Side-chain substitutions in a minibinder against ribosomal protein bL28

The target was large ribosomal subunit protein bL28.

Target sequence: MSKICQITGKKAMIGNNVSHSKRRTKRTFDLNLFNKKFYYVEQDCWISLSLCANGLRIINKKGLDAALNDAVAKGFCDWKSIKVIG

Starting binder sequence: SPQFILIDVENQIEFDRIMDVIDEIINSGKYEEVNVYIEELPDDDDDDDEDKRKYVILLILRPKPQ

Here is the predicted structure of the unmutated complex.
Amino acid sequence: MSKICQITGKKAMIGNNVSHSKRRTKRTFDLNLFNKKFYYVEQDCWISLSLCANGLRIINKKGLDAALNDAVAKGFCDWKSIKVIG
Amino acid sequence: SPQFILIDVENQIEFDRIMDVIDEIINSGKYEEVNVYIEELPDDDDDDDEDKRKYVILLILRPKPQ
Repeated sequence: MSKICQITGKKAMIGNNVSHSKRRTKRTFDLNLFNKKFYYVEQDCWISLSLCANGLRIINKKGLDAALNDAVAKGFCDWKSIKVIG
Repeated sequence: SPQFILIDVENQIEFDRIMDVIDEIINSGKYEEVNVYIEELPDDDDDDDEDKRKYVILLILRPKPQ
């Protein structure tokens, strides 16, 4: 299965991202998704999520736990699939 | 460590202005890398006016090493 936003279910698509690098990075094939590390207070751990811009906006608005519970209920991600960093 | 900046944009005029600012940031040469993610947000059923399109813009800024 291709990568998706773990909060909104939005699929990775080419061409939605613009990257400017003076040195090395030109483009990526997962251009509308990025990874971000969060401290998940309710589980006392650090997690990494794959997100679109709107997914991050939703987390900022409703909080990480509420956003994750809603996303899991909708089937956009599975608790087992969430990468725990530490 | 990258800096994440989220910008809610309420209309096309603001969008054009923000894109001009982003061009200035990119051209400043202060950052090793600037990633720009743009997503059009859904609006109300009766709001198909192009002038009232809403967006979220995410900037990820990676400063040059010191």

Every structure and every change in binding described here was computed, and none was measured.

Relative to the starting design, the first parent, I26K with V56R made the predicted interaction weaker. Binder I26, in helix 1, had rested against target H20, and V56, in strand 3, against target A53, N54 and R57. The variant could not be placed reliably, but an arginine at position 56 plausibly crowded this site and repelled target R57.

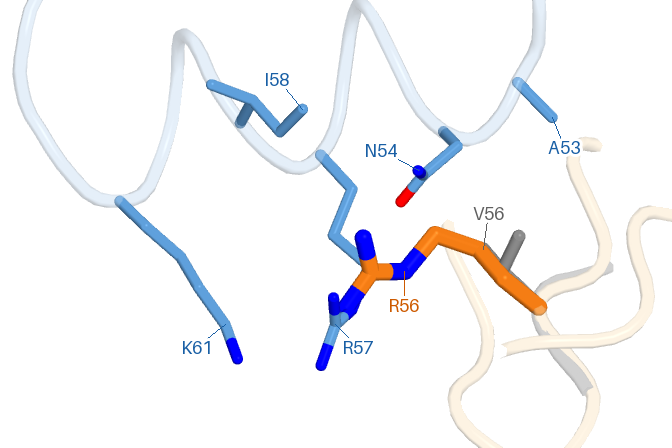
V56R overlaid on the parent's pose near target A53, N54 and R57, with the old side chain gray, the new one orange and target residues blue. Throughout, dashed lines are the polar contacts of just the one model drawn; some don't hold up in repeat predictions, and the text doesn't count them.

L6F with E32N, compared with the parent, left the advantage in predicted binding with the parent. Binder L6, in strand 1, had packed against target L56 and R57, whereas E32, in strand 2, only grazed target S21. No dependable pose emerged. A rigid ring may have fitted poorly in the leucine's place, although the two substitutions were not separated.

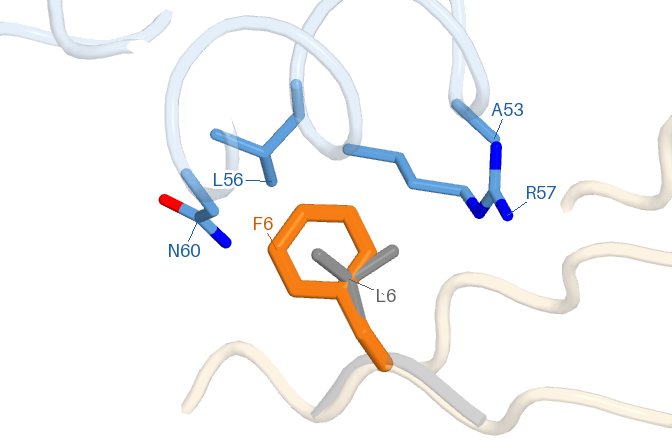
L6F overlaid on the parent's pose near target L56 and R57.

The predicted affinity of the N35Y, E39D, L41A and I60K variant came out behind the parent's. In binder strand 2, N35 had hydrogen-bonded to target S19, while E39 made a salt bridge with target K10 and a hydrogen bond to the backbone of N54. Binder L41, in a loop, had lain against target N54 and R57, and I60, in strand 3, against target F34. The new arrangement was uncertain. Aspartate may have been too short, alanine too small, or lysine too polar for an aromatic neighbour.

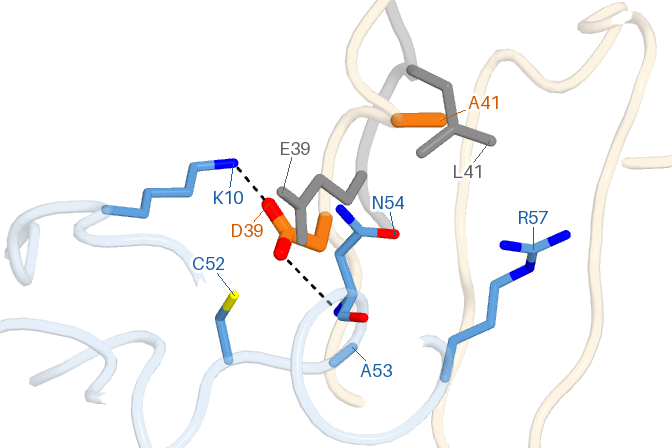
E39D and L41A with target K10, N54 and R57.

Of the parent and the variant carrying F4Y and Y37F, the better predicted binder was the variant, which became the new parent. Binder position 4, in strand 1, still met target F34 and K36, and position 37, in strand 2, still met target N17, N32 and F34. Binder L58 gained packing against target A53. Removing the hydroxyl at position 37 may have let the surfaces settle closer, since burying a hydroxyl without a partner is costly.

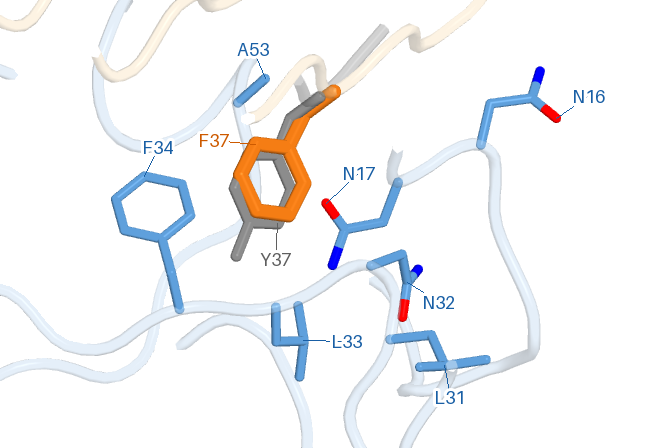
Y37F with target N17, N32 and F34.

Y4F, R17K and Y55F together were predicted to leave complex formation about unchanged, and the parent was retained. Binder F4 kept the tyrosine's contacts with target F34 and K36 and also reached L56. Binder positions 17, in helix 1, and 55, in strand 3, had no persistent target contact before or after. The tie suggested that the preceding gain owed more to Y37F than to F4Y, though the accompanying substitutions left room for doubt.

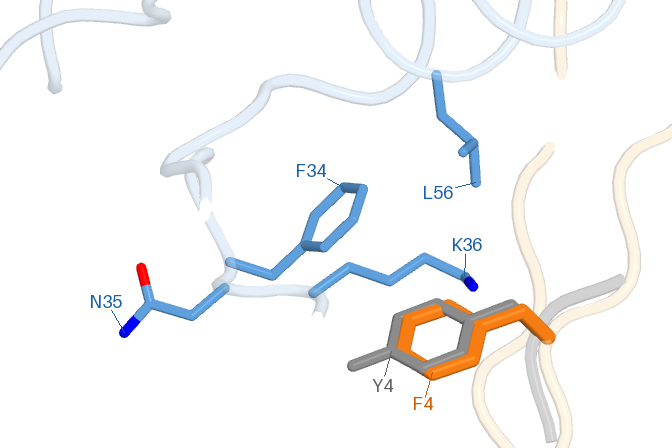
Y4F with target F34, K36 and L56, the parent overlaid on the new pose.

Relative to the parent, Y4D, D8E, E32T and E33V made the modelled interaction weaker. In binder strand 1, Y4 had covered target F34 and K36, and D8 had formed a salt bridge with target R57. In strand 2, E32 and E33 had lain by target S21, with E33 also hydrogen-bonding to target S19. The variant had no trustworthy pose. Losing the ring at position 4 was one plausible cost, and valine's inability to form a side-chain hydrogen bond was another.

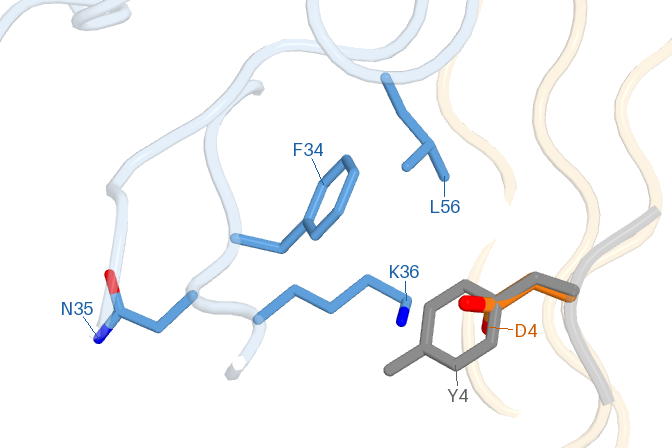
Y4D overlaid on the parent's pose near target F34 and K36.

For D8E with E39W, the advantage in predicted binding went to the parent by a wide margin. Binder E39 had paired with target K10, packed against C52 and hydrogen-bonded to the backbone of A53 and N54. Tryptophan is bulky and lacks the carboxylate needed for those polar bonds, which may explain why no convincing complex was found. Lengthening binder D8 could also have disturbed its salt bridge with target R57.

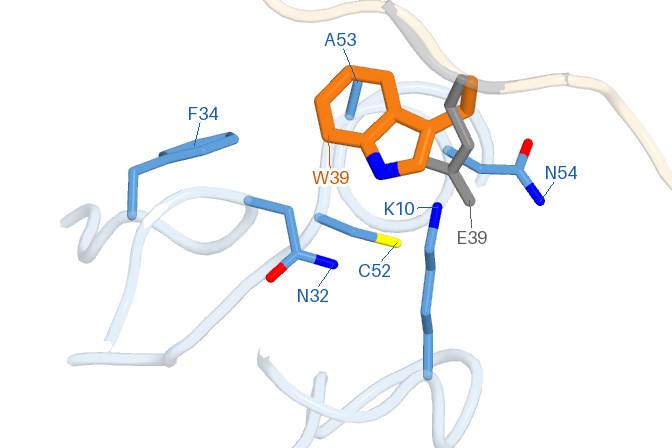
E39W overlaid on the parent's pose near target K10, C52, A53 and N54.

The computed affinity of the Y4T and N35M variant came out far behind the parent's. Binder N35 had only brushed target V18, S19 and T25, whereas Y4 had lain against target F34 and K36. With no reliable pose to inspect, suspicion fell mainly on threonine, which is too short to cover the same surface as an aromatic ring.

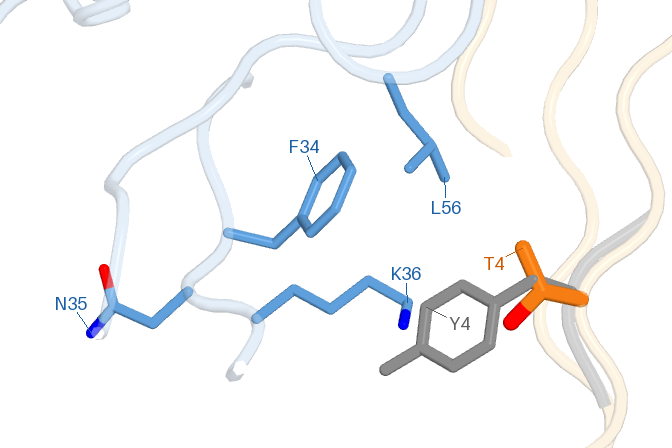
Y4T overlaid on the parent's pose near target F34 and K36.

Between the parent and the E33N, D47E and Y55F variant, the better predicted binder was the variant, and all three substitutions were carried forward. Binder N33 kept the hydrogen bond to target S19 but gave up the packing against S21. Neither binder loop position 47 nor position 55 touched the target consistently, before or after. The contacts did not explain this gain.

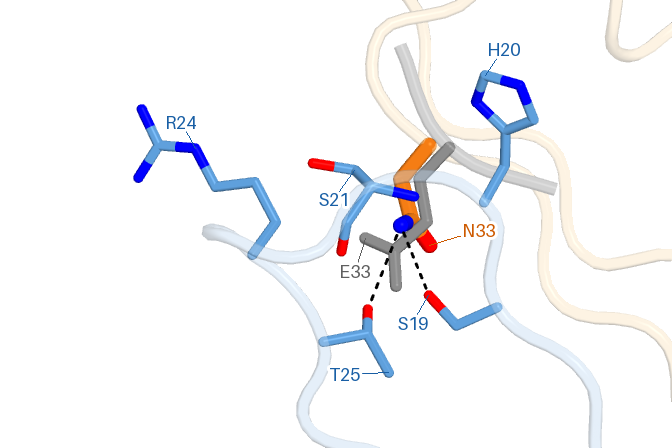
E33N with target S19 and S21.

I26K, N35D, D49N and K52D together were predicted to favor complex formation, and this variant became the parent. Binder position 26 left target H20, position 35 lost its faint contact with target N17, V18 and S19, and loop positions 49 and 52 still had no lasting partner. The binder shifted, bringing its F15 and I38 against target F29 and its E39 against target L31. This new nonpolar packing probably outweighed what was lost, but no single substitution could be credited. Its tolerance of I26K also pointed to V56R as the likelier problem in the first variant.

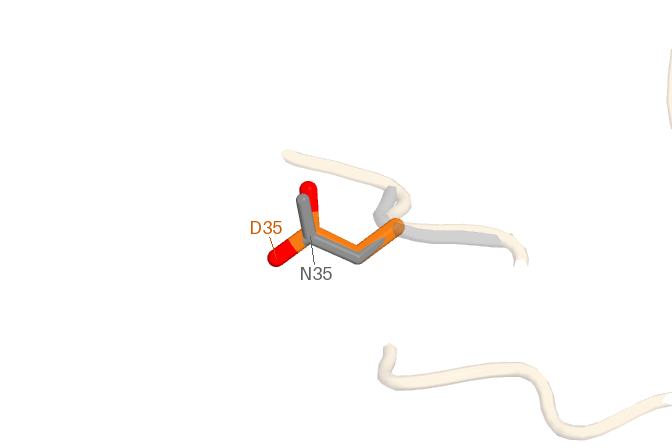
N35D, with the parent overlaid on the new pose and no target residue near enough to draw.

Relative to the parent, I5V with Q12M made the predicted interaction stronger, and both were kept. Binder position 5, in strand 1, made no stable target contact with either side chain. In helix 1, M12 just reached target R27, where the glutamine had lacked a regular partner. Elsewhere, binder Y4 gained packing against target L56, while binder D8 and V56 lost packing against target R57 and N54, respectively. These small exchanges offered no clear cause.

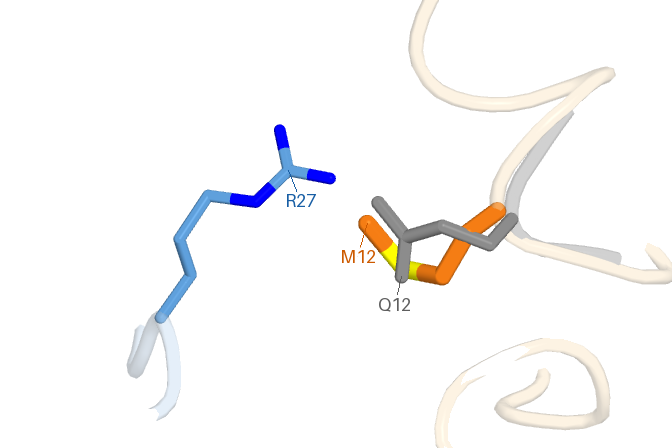
Q12M with target R27.

Setting F15D with E39I against the parent gave the parent a large advantage in predicted binding. Binder F15, in helix 1, had packed against target F29, and E39 had bonded to target K10 and the backbone of A53 and N54. The variant's placement was unresolved, but both substitutions looked mismatched: one put a charge beside an aromatic ring, and the other offered a hydrocarbon to a site suited to a carboxylate.

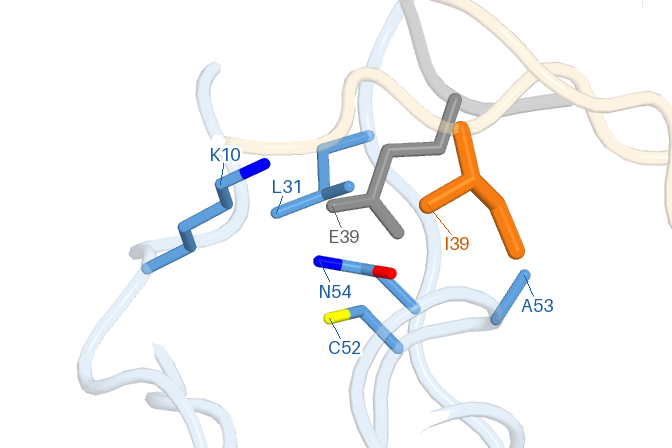
E39I overlaid on the parent's pose near target K10, L31, A53 and N54.

The expected affinity of the Y4R, D8E and D16E variant came out far behind the parent's. Binder Y4 had rested on target K36 and L56, while D8 and the helix 1 residue D16 formed salt bridges with target R57 and R27, respectively. No pose could be trusted. Arginine may have repelled target K36, and the longer acids, despite keeping their charge, may have spoiled the geometry of the salt bridges.

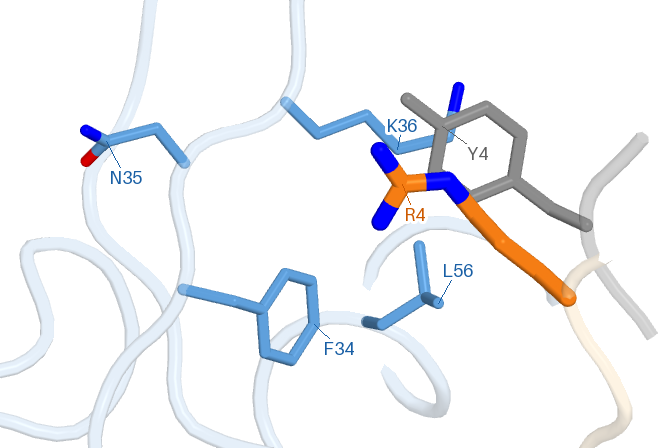
Y4R with target F34, K36 and L56.

Of the parent and the I38D, R53E and I60Y variant, the parent was by far the better predicted binder. In a shifted pose, binder D38, in strand 2, still lay against target F29, but now presented a charge to the ring. Binder loop residue R53 had packed against target K26, despite their like charges, and hydrogen-bonded to the backbone of R27. E53 kept neither contact, so an opposite charge did not guarantee a salt bridge. Binder Y60 lost the isoleucine's contact with target F34. Packing against target L56, L31 and K26 was also lost at other binder positions, and a new contact between binder L41 and target R57 evidently did not compensate.

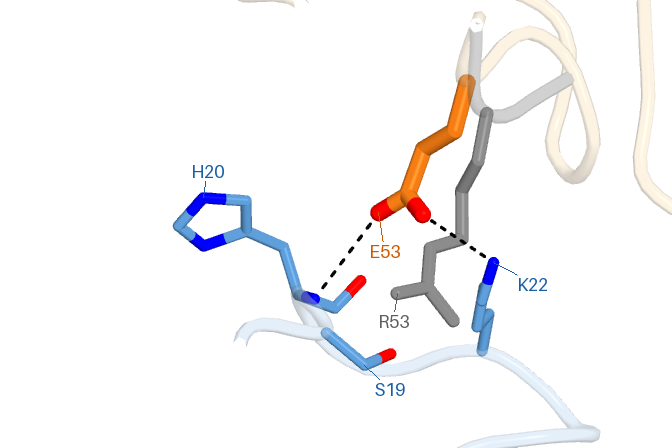
R53E with target S19, H20 and K22, the parent overlaid on the new pose.

Y4D with L41Q was predicted to disfavor complex formation strongly. Binder D4 formed a salt bridge with target K36 in place of the tyrosine's packing against K36 and L56. Binder Q41 only skimmed target N54, where leucine had packed, and binder I60 lost contact with target F34. A new salt bridge was apparently a poor trade for this much packing, perhaps because charged groups must shed water to pair.

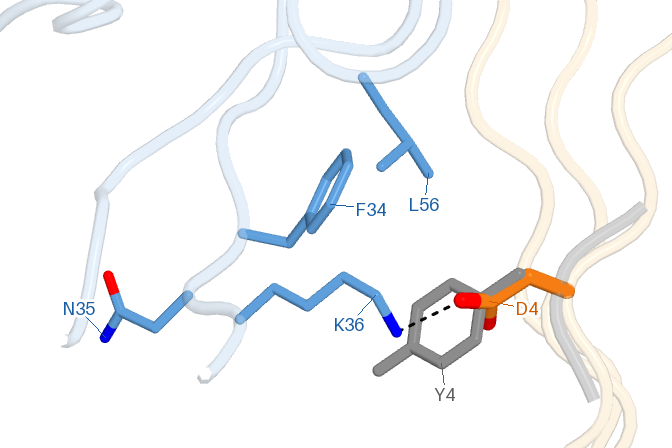
Y4D with target F34, K36 and L56.

Relative to the parent, I38R with V56Q made the modelled interaction far weaker. Binder I38 had lain against target F29, and V56 against target A53 and R57. The variant yielded no credible pose. Both substitutions replaced branched, nonpolar side chains, which suit a strand, with longer polar ones, so the packing and the strands themselves may both have suffered.

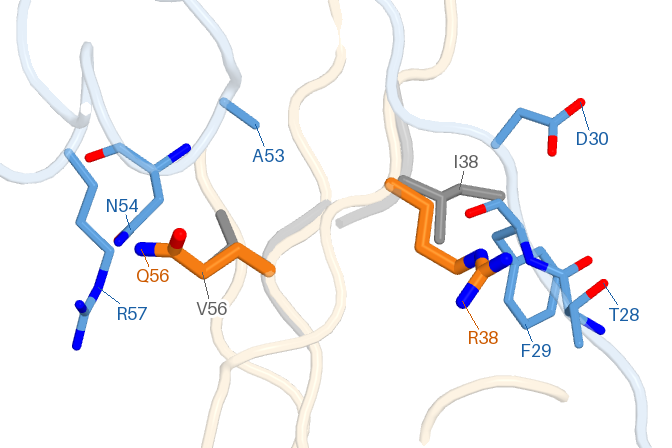
I38R and V56Q overlaid on the parent's pose near target F29, A53 and R57.

For L6E, D8F, M12W and E39Q together, the advantage in predicted binding lay heavily with the parent. Binder L6 had packed against target L56 and R57, D8 and E39 had paired with target R57 and K10, and M12 had grazed target R27. The new contacts could not be determined. Glutamine keeps the shape of glutamate but not its charge, so this variant removed the acids of both salt bridges while putting a charge into a packing site. Any of these changes, or the bulk of tryptophan, could have contributed.

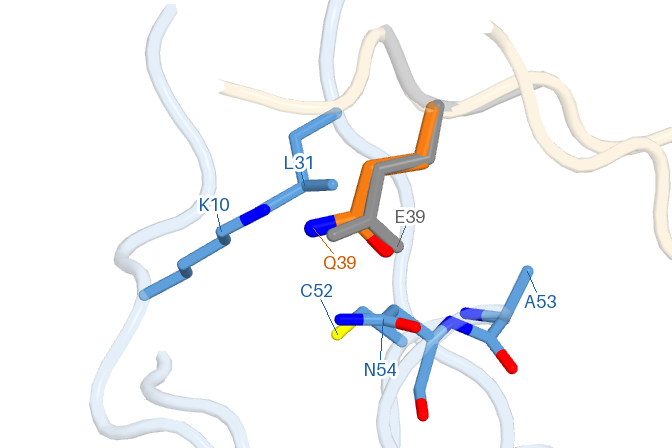
E39Q overlaid on the parent's pose near target K10, A53 and N54.

The best design overall was the variant that introduced I5V and Q12M, and it was predicted to bind far better than the starting design. It carried F4Y, I5V, Q12M, I26K, E33N, N35D, Y37F, D47E, D49N, K52D and Y55F.

Final binder sequence: SPQYVLIDVENMIEFDRIMDVIDEIKNSGKYENVDVFIEELPDDDDEDNEDDRKFVILLILRPKPQ

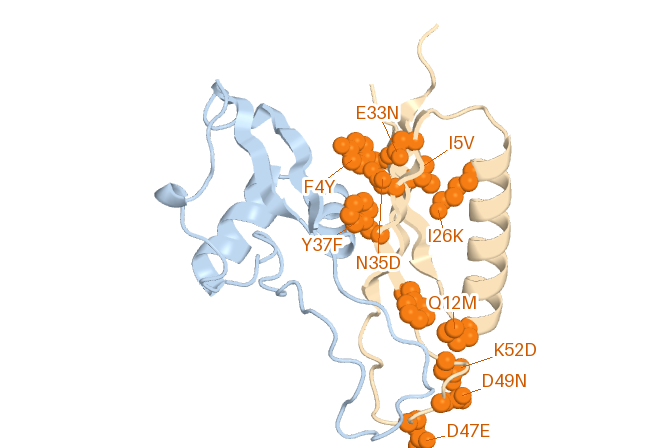
The whole final complex, with the target pale blue, the binder pale orange and side chains that differ from the start as orange spheres.

The predictions favored a binder with a nonpolar sheet face over target F34, A53 and L56: aromatic rings at binder positions 4 and 37, probably phenylalanine at 37, and aliphatic side chains at 6, 56, 58 and 60, with L41 alongside on target N54. They also favored a second nonpolar cluster around target F29, formed in the final design by binder F15, I38 and F55.

Around this packing, they favored acids matched to the target's basic residues. Binder E39 met both target K10 and the backbone of A53 and N54, while binder D8 and D16 met target R57 and R27. Every variant that altered one of these acids was predicted to bind worse, although always in the company of other substitutions. With the same caution, the predictions argued against small or charged residues at binder position 4, charged or long polar residues in the nonpolar patches, and giving up packing to gain a salt bridge.